A series of nanobody variants against a Glomeraceae acyl-CoA-binding protein

The starting design was a 115-residue nanobody that sat with all three CDR loops against a largely helical face of an acyl-CoA-binding protein from Glomeraceae. All structures and binding effects described here were computed, and they would need confirming by experiment. Residues are numbered sequentially along each chain, not by an antibody scheme.

Target sequence: MTDINRSAEFDAAAKEFEEVVKNHNPSDEDKLEGYALFKQGSFGDNTKPEPGFFARTDKAKWNAYNTKKGITPEDAQKQYVDFVAKMKEKYGS

Starting nanobody: QLQLVESGGGLVQAGGSMRLSCAASRNVYLDTMGWHRQAPGKQRELVAKIFLTEADYADSVKGRFTISRDNTKNTVYLQMNSLKVEDTAVYYCAAEAYFSGGEYWGQGTQVTVSS

A model of the two together, with the target as the first chain:
Amino acid sequence: MTDINRSAEFDAAAKEFEEVVKNHNPSDEDKLEGYALFKQGSFGDNTKPEPGFFARTDKAKWNAYNTKKGITPEDAQKQYVDFVAKMKEKYGS
Amino acid sequence: QLQLVESGGGLVQAGGSMRLSCAASRNVYLDTMGWHRQAPGKQRELVAKIFLTEADYADSVKGRFTISRDNTKNTVYLQMNSLKVEDTAVYYCAAEAYFSGGEYWGQGTQVTVSS
């Protein structure tokens, strides 16, 4: 699997979101959205098979990530940067 | 870049309880945190894992073990109740890092359950 190029803005946004999580503990919905956009921007489309019914942690991650399938990594990185800006506004960075 | 340090292991009689702790060197709330164990002569196996509010357990420990976390201390716990001799193993804390996708492991803590 080939690494996808991450923009400096995307990497900076990831660090900023880490601080938002540390300081404010956003809702699980917001954390999952951040997870999904980060995975799509970093790795592209989810290629893993859907986990079994009893693999709750894997399924939660898979479901969130799978909602971003089809978005190019470049666009997902831009969406992640915008997402993090919204989270900083919503929670206070 | 993530360091994990397990503690709380030791000797316990069958039927007893023990709590393991895994202290992380940074906030791990976004990471998938887990406990694995390796008994002598066996392959390392997943015991429990937690992501956000979801947790999964191996069938052999379900109902007896509980994974939890304290976000204020960057610490993950494994509460082990109704311990059996079969639970004797080295227990490892593991993390799948949210931002890098990398795997990180602690050095392990020995749990010995005596009959």
């Amino acid at each position: 699997m080939t690494d996808i190029n991450r923009s400096a803005e995307f990497d900076a946004a990831a660090k900023e979101f880490e601080e938002v999580v540390k300081n404010h503990n956003p809702s699980d919905e917001d954390k999952l959205e951040g997870y999904a956009l980060f995975k799509q921007g970093s790795f592209g489309d989810n290629t893993k098979p859907e986990p079994g019914f009893f693999a709750r942690t894997d399924k939660a991650k898979w479901n969130a990530y799978n909602t971003k399938k089809g978005i190019t990594p470049e666009d997902a990185q831009k969406q992640y940067v915008d997402f993090v800006a919204k989270m900083k506004e919503k929670y206070g960075s | 870049q993530l360091q994990l340090v397990e503690s709380g292991g030791g000797l316990v009689q069958a039927g007893g309880s023990m709590r393991l702790s895994c202290a992380a060197s940074r906030n791990v709330y976004l990471d998938t945190m887990g406990w694995h164990r390796q008994a002598p002569g066996k392959q390392r196996e997943l015991v429990a894992k937690i992501f956000l509010t979801e947790a999964d357990y191996a069938d052999s420990v379900k109902g007896r073990f509980t994974i939890s976390r304290d976000n204020t201390k960057n610490t993950v716990y494994l509460q082990m109740n109704s311990l059996k001799v079969e639970d004797t193993a080295v227990y490892y804390c593991a993390a799948e890092a949210y931002f890098s996708g990398g795997e990180y492991w602690g050095q392990g803590t020995q749990v010995t359950v005596s009959s």

CDR1 lay against target Phe17, Val21 and Lys31, while the aromatic residues of CDR3 covered target Ala14, Glu18, Tyr35 and Phe38. CDR2 spanned from target Asp28 and Leu32 to the segment around Arg56 and Thr57. Salt bridges joined binder Lys49, Glu54 and Glu96 to target Asp58, Arg56 and Lys61, respectively. Each variant was made from and compared with the template, meaning the best design up to that point.

The first swap, Tyr98Phe, altered a CDR3 tyrosine that rested on target Tyr35 and Phe38 and hydrogen-bonded to the backbone of Gly34 and Tyr35. The predicted result was essentially unaffected binding. Phenylalanine kept only the Tyr35 contact, suggesting that the hydroxyl's bonds added little net benefit. The template stayed as it was.

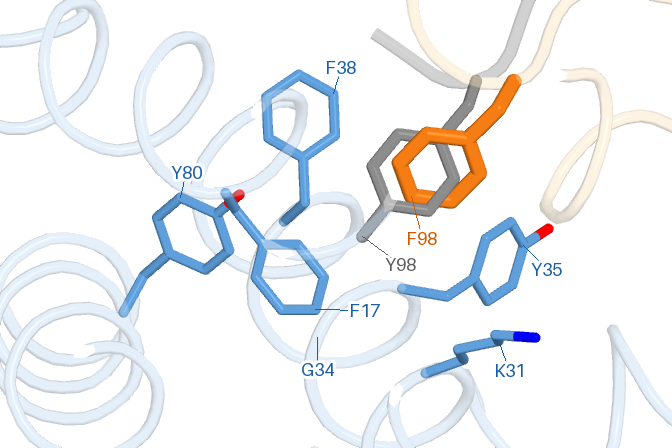
Tyr98Phe beside target Gly34, Tyr35 and Phe38, with the old side chain gray, the new one orange and target residues blue. Only one of the repeated predictions is pictured each time, with dashes for its possible hydrogen bonds; the description keeps to bonds found in a majority of the models.

Ala55Ile enlarged a CDR2 residue that only grazed target Arg56 and Thr57. Computed against the template, the outcome was about flat. Isoleucine made no closer approach to the target, and it was not kept.

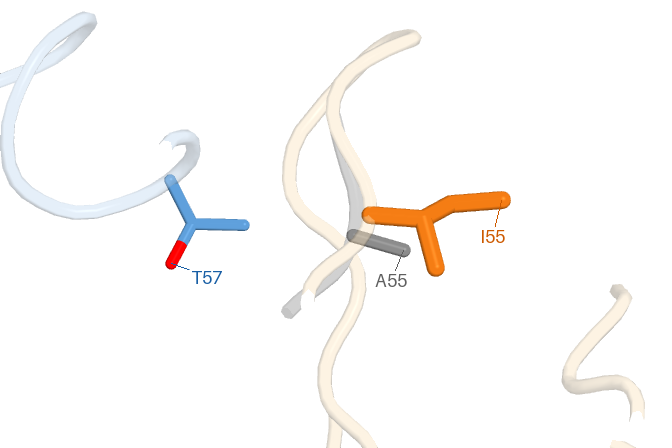
Ala55Ile near target Thr57.

Lys49Thr and Thr53Asn were made together in CDR2, where Lys49 lay on target Thr57 and paired with Asp58, and Thr53 hydrogen-bonded to target Asp28. The binder bearing both was predicted to engage the target far less tightly than the template. It could not be placed reliably on the target. Threonine cannot form the salt bridge, but either swap could have been responsible.

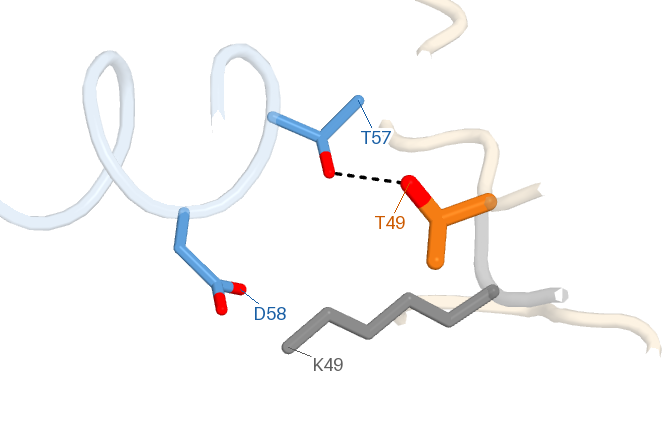
Lys49Thr beside target Thr57 and Asp58.

Thr53Leu with Glu96Gln removed both the hydroxyl facing target Asp28 and the CDR3 charge paired with target Lys61. Modeling suggested that the binder lost affinity, and it gave no dependable bound arrangement. Weakened polar pairing at either site was a plausible cause, and both swaps were discarded.

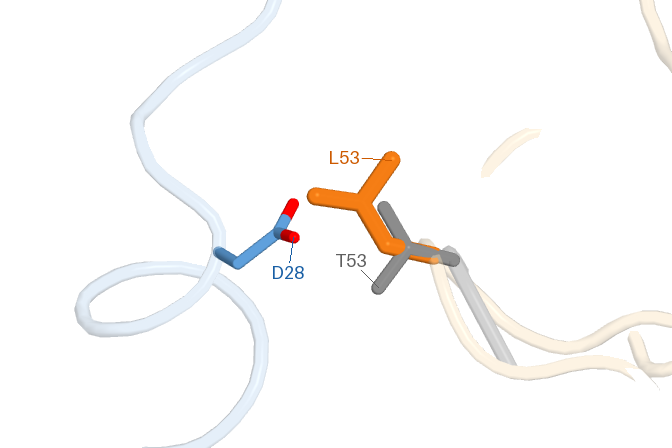
Thr53Leu beside target Asp28.

Glu54Asn shortened and neutralized a CDR2 residue that lay along target Arg56 and Thr57, forming a salt bridge with the arginine. The swap left predicted binding about flat. Asparagine still touched both residues, so the charge appeared dispensable, as it often is in surface salt bridges. The template kept its glutamate.

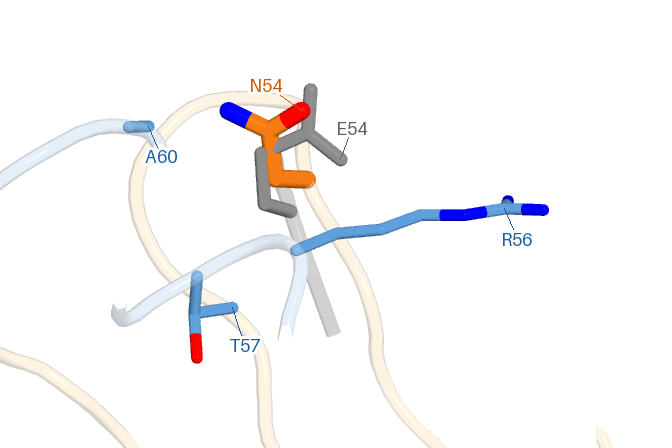
Glu54Asn beside target Arg56, Thr57 and Ala60.

Gly101Arg placed a long side chain at a CDR3 position that had no persistent contact with the target. Given this swap, predicted binding rose. Arginine reached target Phe43, although binder Lys49 and Asp56 stopped packing against target Thr57. Arginine suits an aromatic partner through both its aliphatic stem and its flat, charged tip, and the added contact probably explained the gain. This variant became the template.

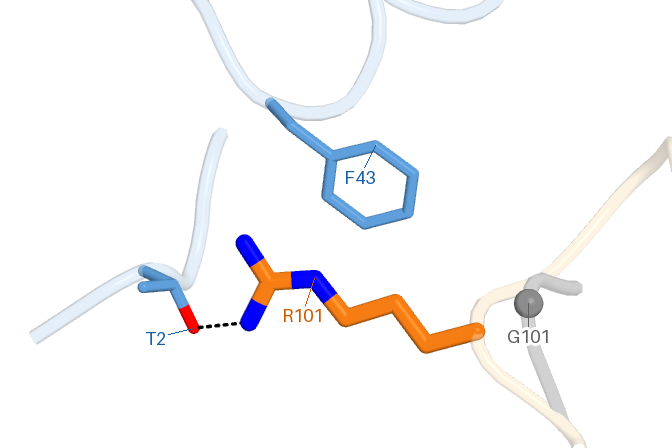
Gly101Arg with target Thr2 and Phe43.

Ala55Ile was then made on this template, in which the alanine's backbone hydrogen-bonded to target Arg56. On balance, computed binding was unaffected. Isoleucine lost that bond and merely brushed target Arg56 and Thr57, while binder Glu54 and Lys49 gained packing on those residues, perhaps in compensation. The swap was not carried forward.

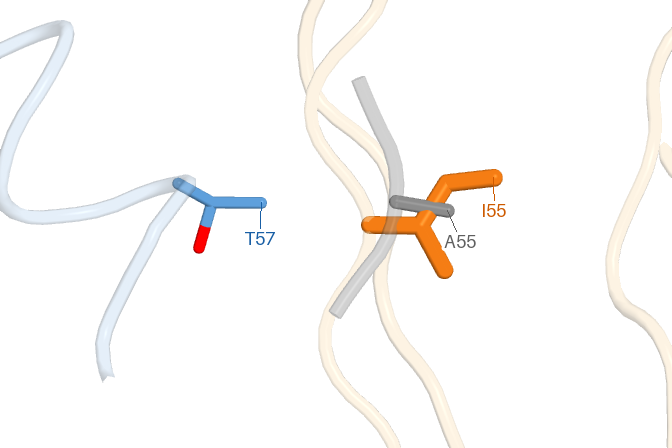
Ala55Ile near target Thr57.

The next variant combined Lys49Tyr and Tyr98Met. The lysine had touched target Phe54 and paired with Asp58, and the tyrosine had rested on target Tyr35 and bonded to its backbone. The computed outcome was strongly negative, with no trustworthy pose. Both variants that removed Lys49 had now fared very poorly, which hinted at a role for its salt bridge, although neither tested it alone.

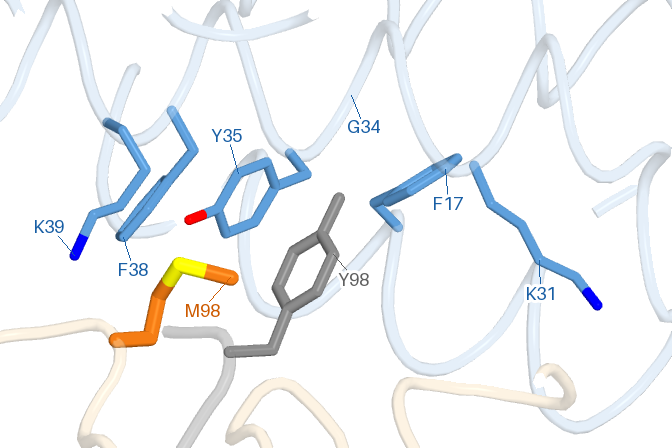
Tyr98Met among target Phe17, Gly34, Tyr35 and Phe38.

Tyr29Phe with Tyr98Phe removed the hydroxyls from a CDR1 ring lying on target Val21 and Lys22 and from the CDR3 ring at target Tyr35. This binder was expected to engage the target about as tightly as the template. Phe29 retained target Val21, and Phe98 touched target Tyr35 and Phe38. Neither hydroxyl seemed necessary, but the template was unchanged.

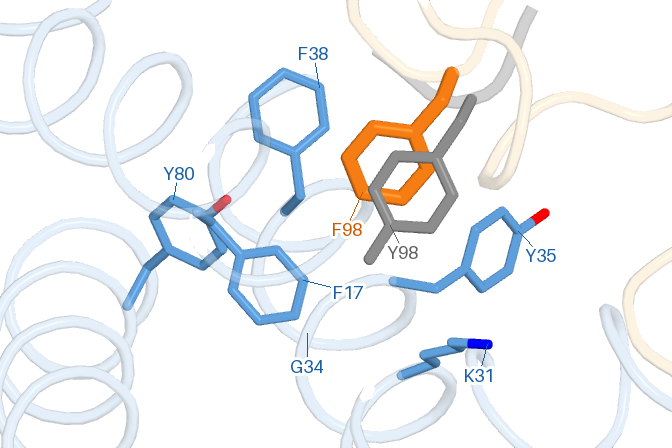
Tyr98Phe among target Gly34, Tyr35, Phe38 and Tyr80.

Leu30Tyr replaced the CDR1 leucine nestled among target Phe17, Val21 and Lys31. Modeling suggested a large loss of affinity, and no credible complex emerged. The likeliest reading was that this nonpolar recess fitted leucine but could not accommodate a longer, rigid ring with a polar tip. Leucine was retained.

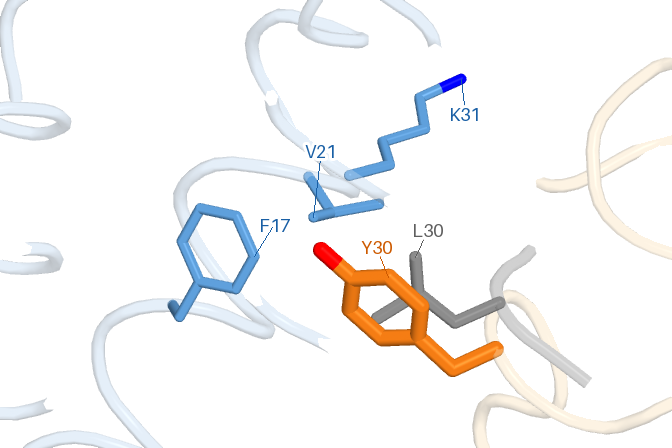
Leu30Tyr among target Phe17, Val21 and Lys31.

Tyr29Gln exchanged the ring on target Val21 and Lys22 for a flexible amide. With this swap, predicted binding went up. Glutamine still lay against Val21 and added hydrogen bonds to its backbone and to target Lys31, while binder Lys49 and Glu54 regained packing on target Thr57 and Arg56. An amide can both donate and accept hydrogen bonds, which may have suited this helix end better than either aromatic ring. The variant became the template.

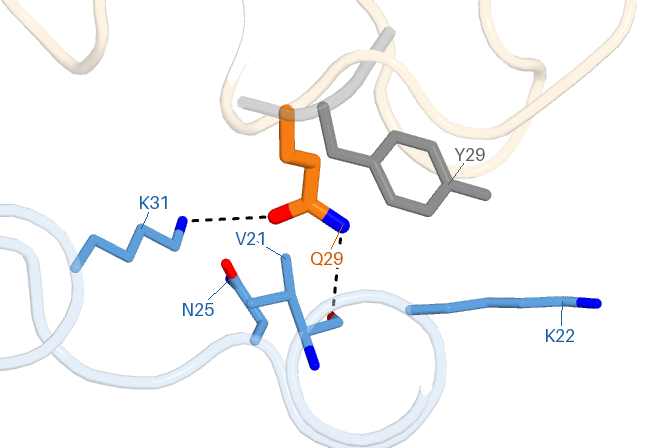
Tyr29Gln with target Val21, Lys22, Asn25 and Lys31.

Glu54Ile was paired with Tyr98Phe. Here the glutamate lay on target Arg56 and Thr57 without a salt bridge, and the tyrosine touched target Gly34, Tyr35 and Phe38, bonding to the backbone of the first two. Given both swaps, computed binding rose, and both entered the template. Ile54 kept the glutamate's partners, Phe98 rested on target Gly34 and Tyr35, and binder Ala55 gained a backbone bond to target Arg56. Binder Gln29 also traded target Lys31 for Asn25. Isoleucine may have suited the nonpolar parts of Arg56 and Thr57, and Tyr98Phe had been neutral earlier, but neither swap was isolated on this template.

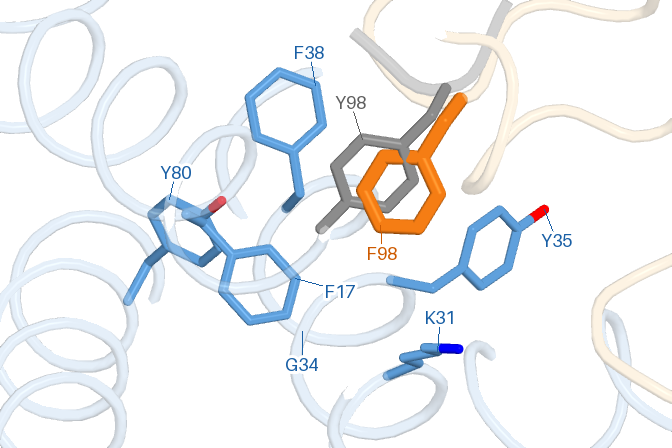
Tyr98Phe among target Phe17, Gly34, Tyr35 and Phe38.

Leu52Tyr enlarged the CDR2 leucine set against target Asp28, Lys31 and Leu32. The predicted result was much poorer binding. Tyrosine kept those neighbors and even added a hydrogen bond to the Lys31 backbone, so the contacts did not explain the loss. Crowding was one possibility, and the swap was rejected.

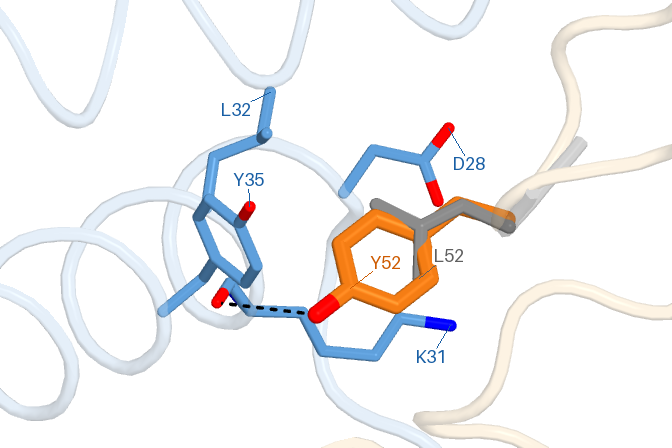
Leu52Tyr against target Asp28, Lys31, Leu32 and Tyr35.

Asp56Glu lengthened a CDR2 acid that touched target Ala55, Arg56 and Thr57, hydrogen-bonding to the backbone of the latter two and to the threonine side chain. Against the template, the computed outcome was roughly neutral. Glutamate reproduced those bonds, suggesting that the carboxylate mattered more than its reach. Aspartate remained in place.

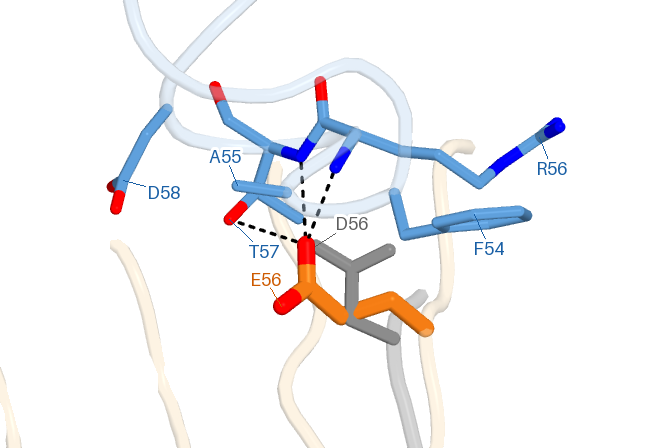
Asp56Glu beside target Ala55, Arg56 and Thr57.

Ala55Ile was made once more, with the alanine's backbone again bonded to target Arg56. The binder bearing it was predicted to engage the target more tightly than the template, which it replaced. Isoleucine kept the backbone bond and added no contact, leaving the gain without a direct explanation. Because the same swap had twice been neutral, its effect presumably depended on the intervening changes, perhaps through a loop shape shared with the neighboring Ile54.

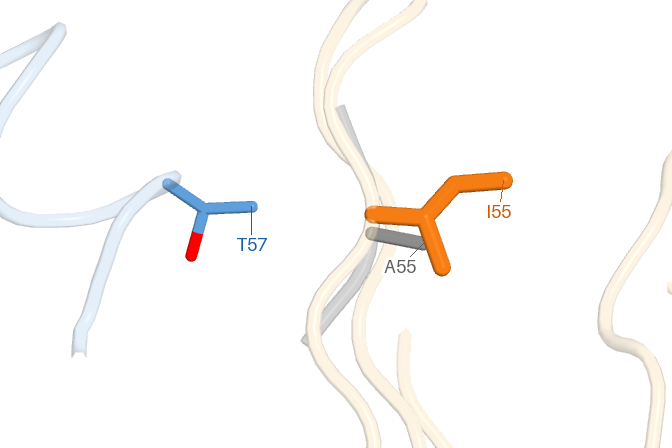
Ala55Ile near target Thr57.

Ile54Gln and Phe99Val together changed the residue on target Arg56 and Thr57 and the CDR3 ring spanning target Ala14, Glu18 and Phe38. Modeling indicated that the binder lost a great deal of affinity. Gln54 kept its neighbors, but Val99 reached only Phe38, and binder Thr53 and Ile55 lost their backbone bonds to the target. Reduced aromatic coverage was a reasonable suspect, although the two swaps could not be separated. Neither was kept.

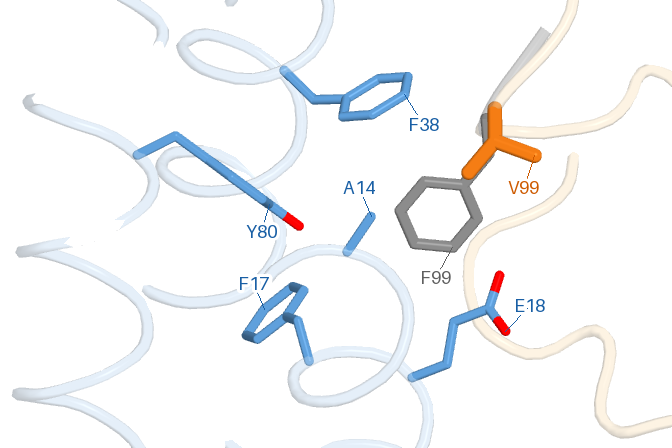
Phe99Val among target Ala14, Phe17, Glu18 and Phe38.

Phe51Asn put a small amide in place of the CDR2 ring lying on target Leu32, Thr57 and Lys61. The swap brought predicted binding down. Asparagine hydrogen-bonded to Lys61 and the Thr57 backbone but no longer reached Leu32, and binder Glu96 lost its salt bridge to target Lys61. The new bonds apparently did not repay those losses, and phenylalanine stayed.

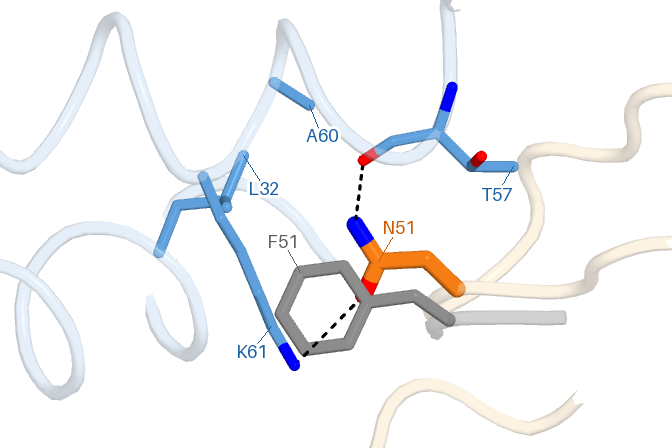
Phe51Asn among target Leu32, Thr57, Ala60 and Lys61.

Leu52His introduced a polar ring where leucine met target Asp28, Lys31 and Leu32. Given this swap, computed binding dropped. Histidine formed hydrogen bonds with target Pro26, Asp28 and Lys31 but left Leu32, and binder Phe51 lost contact with target Lys61. Taken with the tyrosine variant, this suggested that an aliphatic fit was worth more here than added hydrogen bonds.

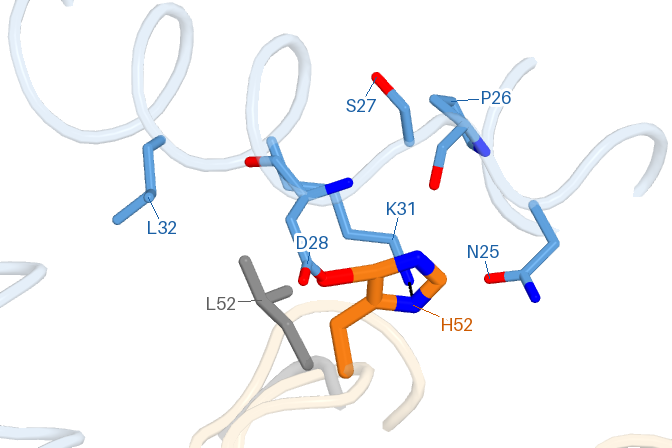
Leu52His with target Pro26, Asp28, Lys31 and Leu32.

The best design overall carried Tyr29Gln, Glu54Ile, Ala55Ile, Tyr98Phe and Gly101Arg. It was predicted to bind far better than the starting nanobody, and its interface was modeled with confidence.

Final nanobody: QLQLVESGGGLVQAGGSMRLSCAASRNVQLDTMGWHRQAPGKQRELVAKIFLTIIDYADSVKGRFTISRDNTKNTVYLQMNSLKVEDTAVYYCAAEAFFSRGEYWGQGTQVTVSS

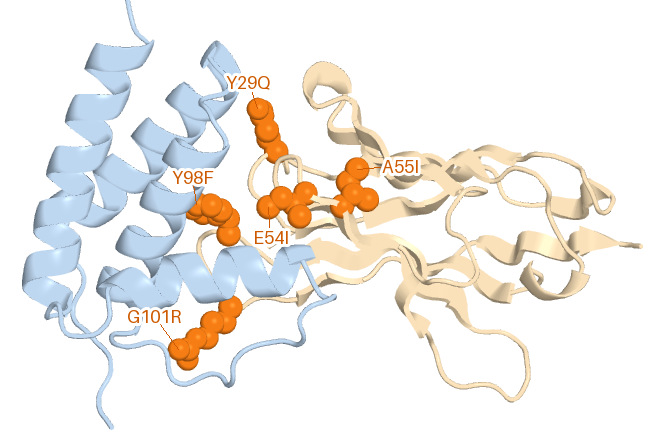
The whole final complex, with the target pale blue, the binder pale orange and the side chains that differ from the start shown as orange spheres.

For this target, the predictions favored a closely fitted nonpolar center: binder Leu30 against target Phe17 and Val21, and binder Phe51 and Leu52 around target Leu32. They also favored rings at binder positions 98 and 99 over target Tyr35 and Phe38, with no need for a hydroxyl at 98. Around these, the preferred designs kept binder Lys49, Thr53 and Glu96 paired with target Asp58, Asp28 and Lys61, although the case for these pairs and for the CDR3 rings rested on double swaps. Either acid served at binder position 56 against the backbone of target Arg56 and Thr57.

At the margins, the predictions favored glutamine at binder position 29 beside target Val21, arginine at 101 reaching target Phe43, and isoleucines at 54 and 55 in the company of the other changes. They disfavored rings in place of either central leucine, a small polar residue at 51, and combinations that removed the charge at 49 or 96 or shrank the residue at 99. Added hydrogen bonds accompanied predicted gains at the edge of the site, but did not make up for a disturbed fit at its center.